User: Which surface of FliW, a flagellar assembly factor from Campylobacterales, does this 85-residue minibinder cover?

Target: MKLKIVSPILGFESVKEVHFSPIDDFFSRIENEPISFTLIRPERLRQYAFEIPLFYKDLLQAQSDEDLEVYTIITVYKPIEKSTVNFAAPVLINPKKGLLAQVMLDDTKYPEYGIREPIENYLGKED

Starting binder: SEENKEKLIKILESLKKLRKEYEKLKKNAKKMTKKERKREVKILQEKLQEIMEEYMKVDDSEFPEIVEPIQLLAIPLLIEIRKLN

Backbone model:
Amino acid sequence: MKLKIVSPILGFESVKEVHFSPIDDFFSRIENEPISFTLIRPERLRQYAFEIPLFYKDLLQAQSDEDLEVYTIITVYKPIEKSTVNFAAPVLINPKKGLLAQVMLDDTKYPEYGIREPIENYLGKED
Amino acid sequence: SEENKEKLIKILESLKKLRKEYEKLKKNAKKMTKKERKREVKILQEKLQEIMEEYMKVDDSEFPEIVEPIQLLAIPLLIEIRKLN
Repeated sequence: MKLKIVSPILGFESVKEVHFSPIDDFFSRIENEPISFTLIRPERLRQYAFEIPLFYKDLLQAQSDEDLEVYTIITVYKPIEKSTVNFAAPVLINPKKGLLAQVMLDDTKYPEYGIREPIENYLGKED
Repeated sequence: SEENKEKLIKILESLKKLRKEYEKLKKNAKKMTKKERKREVKILQEKLQEIMEEYMKVDDSEFPEIVEPIQLLAIPLLIEIRKLN
């Protein structure tokens, strides 16, 4: 699926579109050289919620929050428990409109959402 | 090396088998007592740990087409097995 980028991916502001593809039911990928990012749904690791600013809903042409899917970028390392997730800058997708935006969350409002959080932080918490 | 590639392929095959065991446990979890479920989860977690200990001994710099599937199978198992407790 081709997506138009309506708010830039940080560090890649000249890139205006990406190809989104599911890898499986856990991972997805966005690609357009030099971009190659692996995405997960952050709720697989932690409680994760934020208020989507109206500005981004307008850019993404969302009539409601249900029009948007929320992803986070995962960087895989060895050992795999040291893999990190960027909870500070989620990737929002409107699949019906073919639109993508990266949203940089306000760190004073969401200090618990870090840019490079190891997944091991969420593996030792048994309920 | 071909020896290294063969080790990586065996690790990948072990993870695919473990994923099938996880899916079976996930489907049956509602029918199990909490005690049975915790025991089965522990067995799967121990199998995963053994596989990943073997992976740590193997040079993964040569065969990205095998290494990436290893990582993308292992991460969901690491995250999801414990949720069945």

Reply: Mainly through its third helix, it covers a hydrophobic patch including target Phe27, Leu45, Ile80 and Leu123, bordered by target Arg29, Arg44 and Lys78. All structures and outcomes here are computed, not measured.

User: Binder Glu68 forms a salt bridge with target Arg29. What happens to binding in the Glu68Ala candidate?

Reply: It is predicted to drop sharply. Alanine makes no lasting contact, so the acidic side chain probably anchors this edge. Glu68 stays.

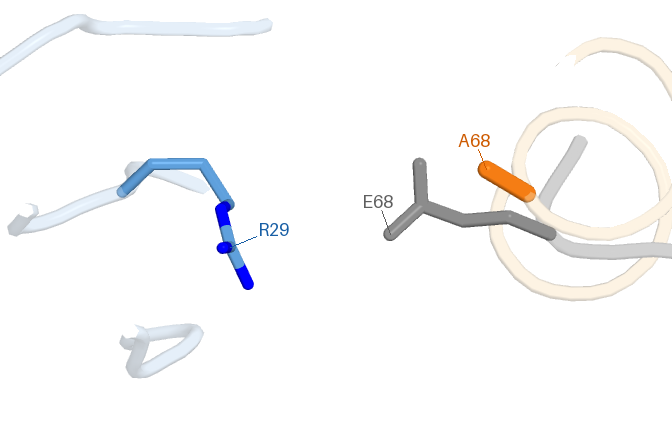
Glu68Ala beside target Arg29, with the old side chain gray, the new one orange and target residues blue. These views use one predicted model apiece and draw its polar contacts as dashes; the text follows the consensus of the predictions, so the two can differ.

User: Binder Met56 rests on target Lys78 and Pro79, Gln71 on target Val76, and Glu80 on target Phe26. Would Met56Asn + Gln71Glu + Glu80Asn make a poorer binder?

Reply: No, a better one by prediction, and all three carry forward. Asn56 and Glu71 keep the same partners, while Asn80 hydrogen-bonds to target Asp24 and Arg44. An amide can suit both acid and base, though no single change can claim the gain. Binder Glu68 also gains a hydrogen bond to target Ser36.

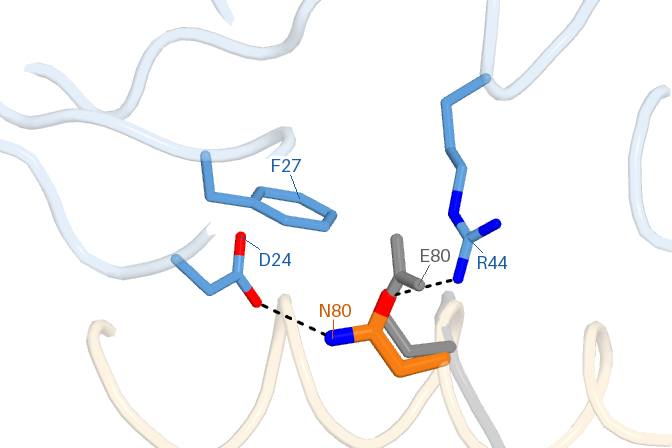
Glu80Asn with target Asp24, Phe27 and Arg44, the old binder overlaid on the new pose.

User: Binder Ala74 grazes target Ile80, Leu78 packs against target Ile80, Glu81 and Leu123, and Lys83 hydrogen-bonds to the backbone of target Arg44 and Tyr122. How would affinity compare with Ala74Leu + Leu78Glu + Lys83Met?

Reply: It is predicted to be far below the best design so far. Leu74 reaches target Ile80, but Glu78 hardly meets its neighbors and Met83 loses both hydrogen bonds. A charge facing hydrophobic groups and a missing donor could each contribute.

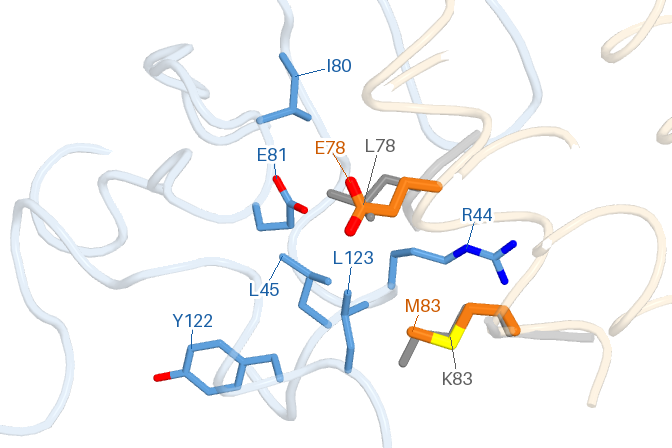
Lys83Met and Leu78Glu with target Arg44, Leu45, Ile80, Glu81, Tyr122 and Leu123.

User: Binder Asn80 links target Asp24 and Arg44. What happens to affinity when Asn80Met is introduced?

Reply: Computed affinity falls steeply. Methionine lies against target Phe26, which apparently cannot make up for the lost hydrogen bonds.

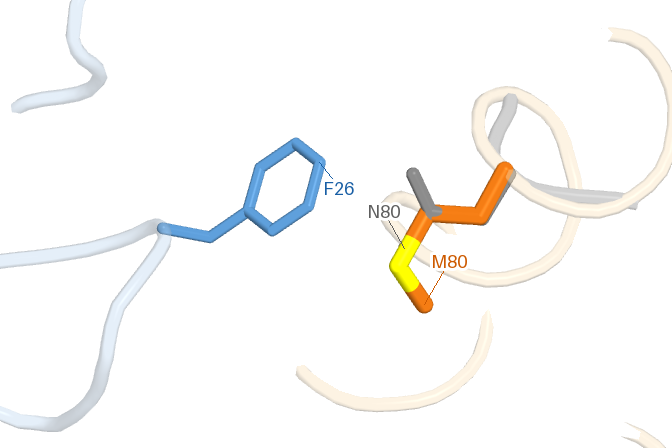
Asn80Met near target Phe26, the old binder overlaid on the new pose.

User: Binder Asn56 touches target Lys78 and Pro79. Is Asn56Lys worth it?

Reply: Probably not, as a large loss of binding is predicted. Lysine gains a salt bridge with target Glu81 but leaves both former partners. A positive charge near target Lys78 may be unwelcome.

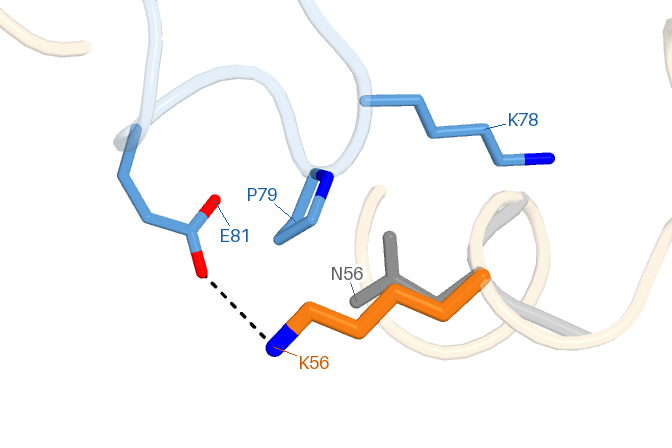
Asn56Lys with target Lys78, Pro79 and Glu81.

User: Binder Tyr55 packs on target Lys78, with a backbone hydrogen bond too. Pro76 sits on target Phe27, and Lys83 bonds to the target backbone. What does Tyr55Ala + Pro76Leu + Lys83Arg do to binding?

Reply: Predicted binding goes down. Ala55 loses contact, Leu76 meets target Phe26 instead, and Arg83 keeps only the bond to target Arg44. Any of these could be responsible.

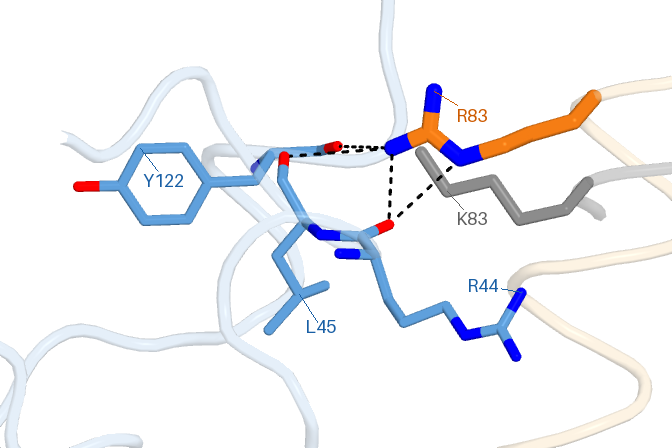
Lys83Arg with target Arg44, Leu45 and Tyr122.

User: Binder Lys38 pairs with target Asp127, Asn56 touches target Lys78 and Pro79, and Asn80 bonds to target Asp24 and Arg44. Would Lys38Trp + Asn56Phe + Asn80Tyr weaken binding?

Reply: Yes, greatly, by prediction. No reliable binding arrangement emerges, so the new contacts are unknown. Three aromatics replacing polar residues may crowd the interface.

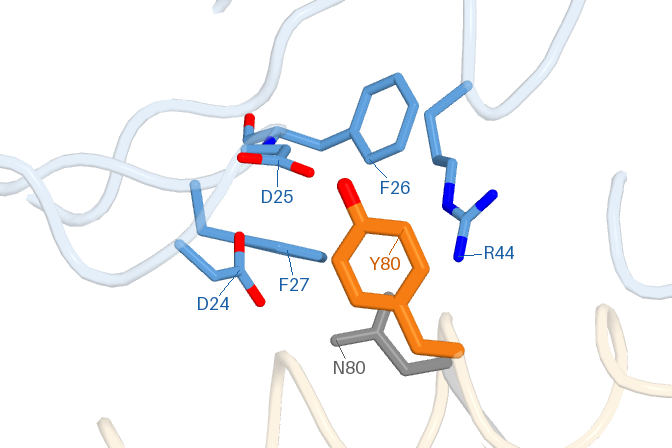
Asn80Tyr overlaid on the earlier pose, with target Asp24, Asp25, Phe26, Phe27 and Arg44.

User: Binder Arg19 and Gln45 just brush target Ile23 and Glu126, respectively. Arg82 packs on target Leu123 and bonds to the backbone of target Gly124. How does Arg19Lys + Gln45Lys + Arg82Tyr compare?

Reply: Its predicted affinity is higher, and all three are kept. Neither lysine holds a contact, while Tyr82 lies against target Leu123. A ring may cover that leucine well, but its effect is not isolated.

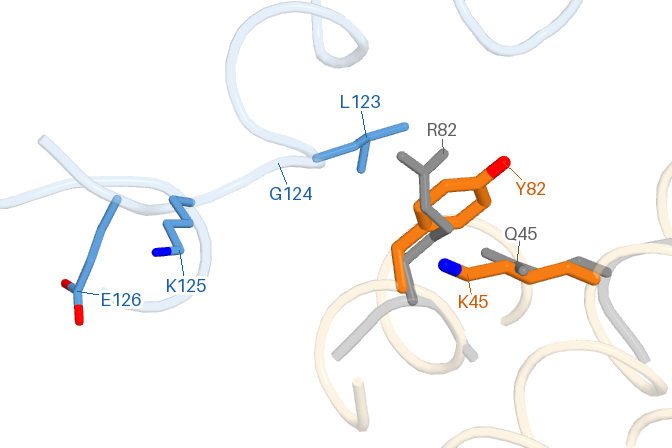
Arg82Tyr and Gln45Lys with target Leu123, Gly124, Lys125 and Glu126.

User: Binder Lys26 makes a salt bridge with target Asp25. What does Lys26Arg do to affinity?

Reply: Modelled affinity holds steady. Arginine makes no persistent contact, suggesting that the bridge matters little. Lys26 stays.

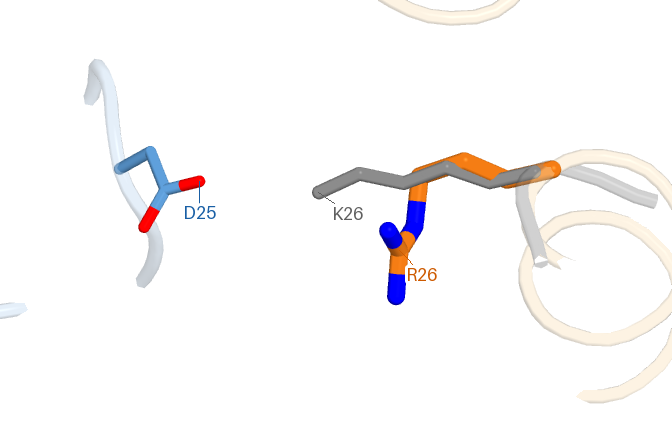
Lys26Arg near target Asp25.

User: Back to binder Asn56, against target Lys78 and Pro79. Is Asn56Asp worthwhile?

Reply: Not for binding, where little difference is expected, so Asn56 remains. Aspartate is similar in size and still touches target Pro79, which may be why it is tolerated where lysine is not.

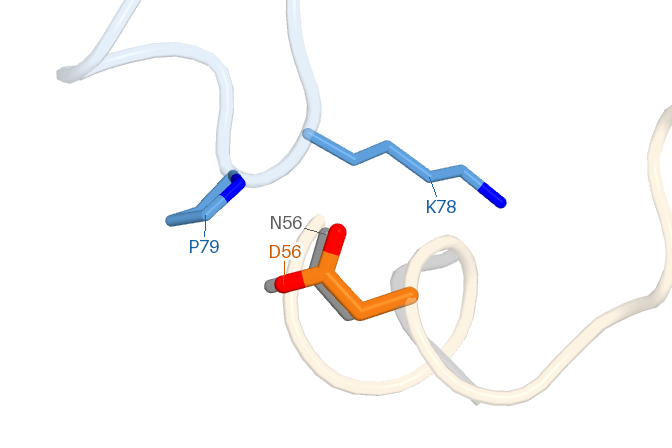
Asn56Asp with target Lys78 and Pro79.

User: Binder Glu68 engages target Arg29 and Ser36, and Ala74 skims target Ile80. Lys83 touches target Arg44 and Leu45 and bonds to the target Tyr122 backbone. What happens to binding with Glu68Ala + Ala74Arg + Lys83Met?

Reply: A steep decline is predicted. Arg74 bonds to the backbone of target Tyr77, but Ala68 loses its partners and Met83 retains only packing. Glu68Ala is costly alone in the starting design, so it probably contributes.

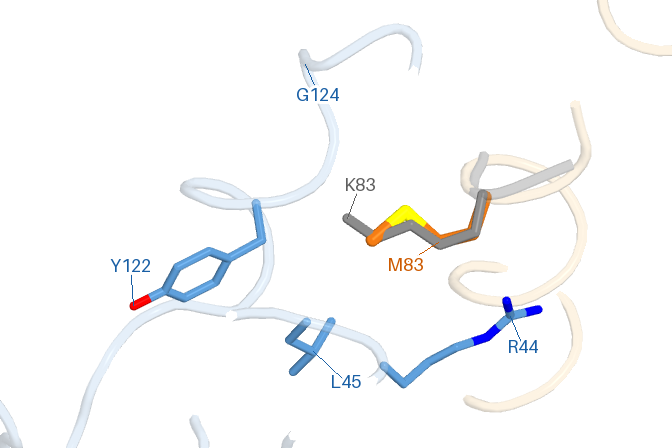
Lys83Met with target Arg44, Leu45, Tyr122 and Gly124.

User: Binder Tyr55 lies on target Lys78, Ala74 by target Ile80, and Lys83 by target Arg44, Leu45 and Tyr122. Would Tyr55Ser + Ala74Glu + Lys83Pro give a poorer binder?

Reply: Yes, a much poorer one in the prediction. Ser55 keeps only its backbone bond, Glu74 meets target Ile80, and Pro83 shifts to target Gly124 and Glu126. Proline may distort the helix end, although three changes share the result.

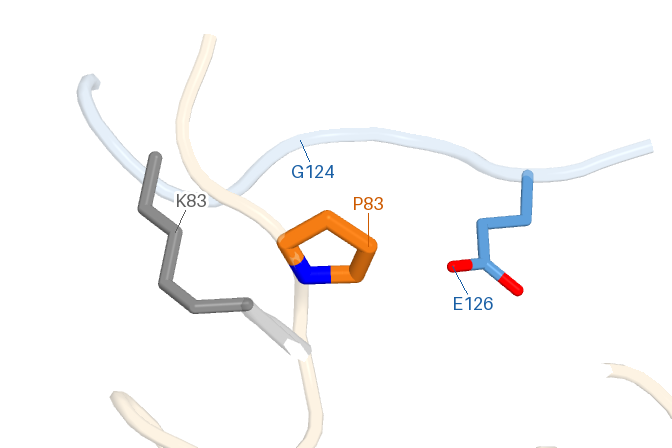
Lys83Pro with target Gly124 and Glu126, the old binder overlaid on the new pose.

User: Binder Leu72 rests against target Arg29. How would a version differing only by Leu72Ile compare?

Reply: Higher affinity is predicted, making it the best design so far. Isoleucine touches the same arginine, and binder Glu68 stops packing against it. These contacts do not explain the gain.

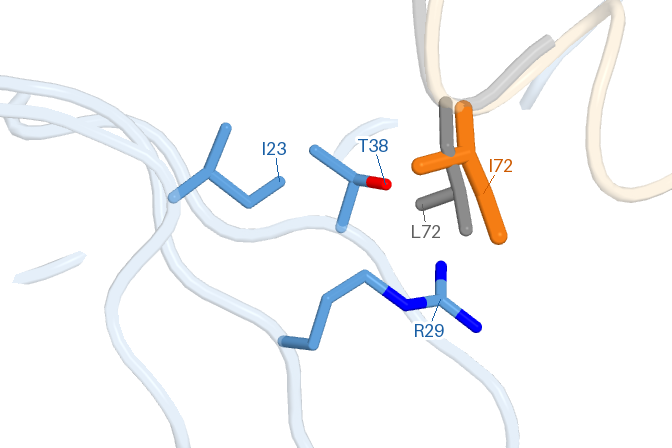
Leu72Ile with target Ile23, Arg29 and Thr38.

User: Binder Lys83 packs on target Arg44 and bonds to the target Tyr122 backbone. What happens to affinity with Lys83Pro alone?

Reply: Predicted affinity falls a long way. Proline only grazes target Arg44 and cannot donate a hydrogen bond. Lost contacts and helix strain are both plausible causes.

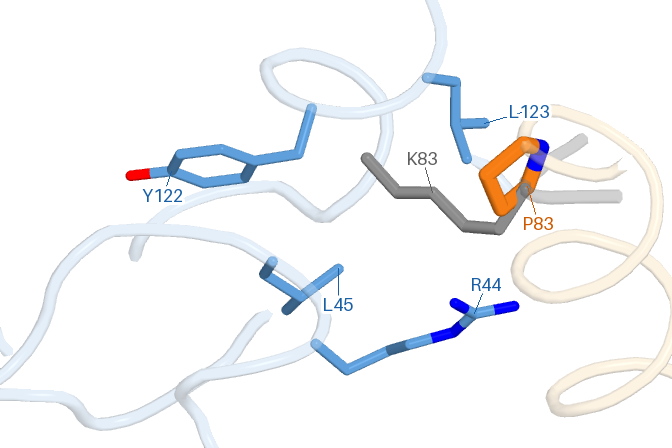
Lys83Pro with target Arg44, Leu45, Tyr122 and Leu123.

User: Binder Lys26 now scarcely reaches target Asp25, Leu78 nestles among target Ile80, Glu81, Ile119 and Leu123, and Lys83 holds target Arg44 and Tyr122. Is Lys26Leu + Leu78Ala + Lys83Arg worth making?

Reply: Probably not, since binding is predicted to fall. Leu26 makes no stable contact, Arg83 bonds to the backbone of both partners, and Ala78 merely brushes target Leu123. Lost packing at 78 is the likeliest cause, though not isolated.

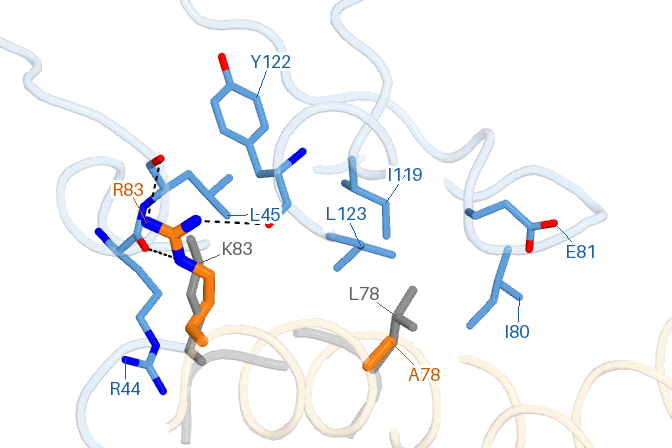
Lys83Arg and Leu78Ala with target Arg44, Leu45, Ile80, Glu81, Ile119, Tyr122 and Leu123.

User: Binder Tyr55 contacts target Lys78, Leu78 has those same four neighbors, and Asn85 has no regular partner. What happens to binding with Tyr55Glu + Leu78Trp + Asn85Thr?

Reply: It is expected to stay about level, so none is kept. Glu55 preserves the backbone bond, Trp78 keeps all four neighbors and adds target Glu120, and Thr85 stays unengaged. A larger hydrophobic residue seems to fit at 78, though gains and losses could cancel.

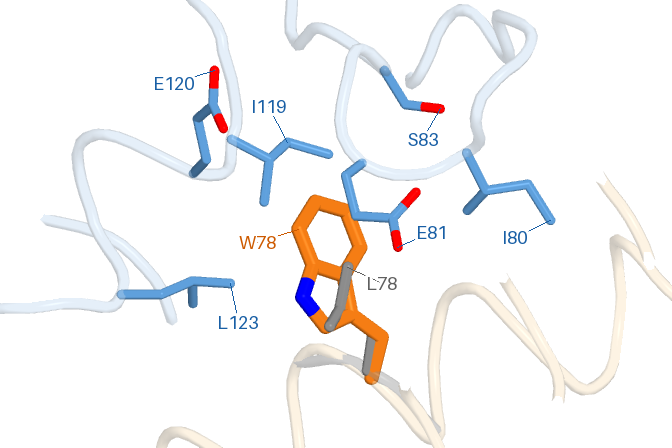
Leu78Trp with target Ile80, Glu81, Ser83, Ile119, Glu120 and Leu123.

User: Which design is best overall?

Reply: The one with Arg19Lys + Gln45Lys + Met56Asn + Gln71Glu + Leu72Ile + Glu80Asn + Arg82Tyr. It has a confidently modelled interface and is predicted to bind far better than the start.

Final binder: SEENKEKLIKILESLKKLKKEYEKLKKNAKKMTKKERKREVKILKEKLQEIMEEYNKVDDSEFPEIVEPIEILAIPLLINIYKLN

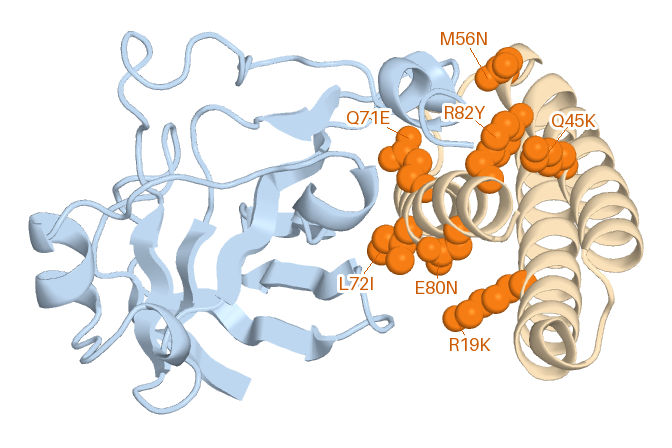
The final complex, with the target pale blue, the binder pale orange and changed side chains as orange spheres.

User: What does this target want from a binder?

Reply: The predictions favor a hydrophobic face on the third helix. Binder Ile75, Pro76, Leu78, Ile79 and Tyr82 cover target Phe27, Leu45, Ile80, Ile119 and Leu123, though none is tested alone. Isoleucine is preferred over leucine at binder position 72.

Around that face, they favor binder Glu68 near target Ser36 and Arg29, Asn80 between target Asp24 and Arg44, and Lys83 reaching the target Tyr122 backbone. Position 56 takes a short asparagine or aspartate by target Pro79, while binder residues 55, 58 and 60 hold target Lys78.

The clearest things to avoid are alanine at 68, methionine at 80, lysine at 56 and proline at 83. Combined changes also caution against a small or acidic side chain at 78, and every candidate replacing Lys83 is predicted to bind less well.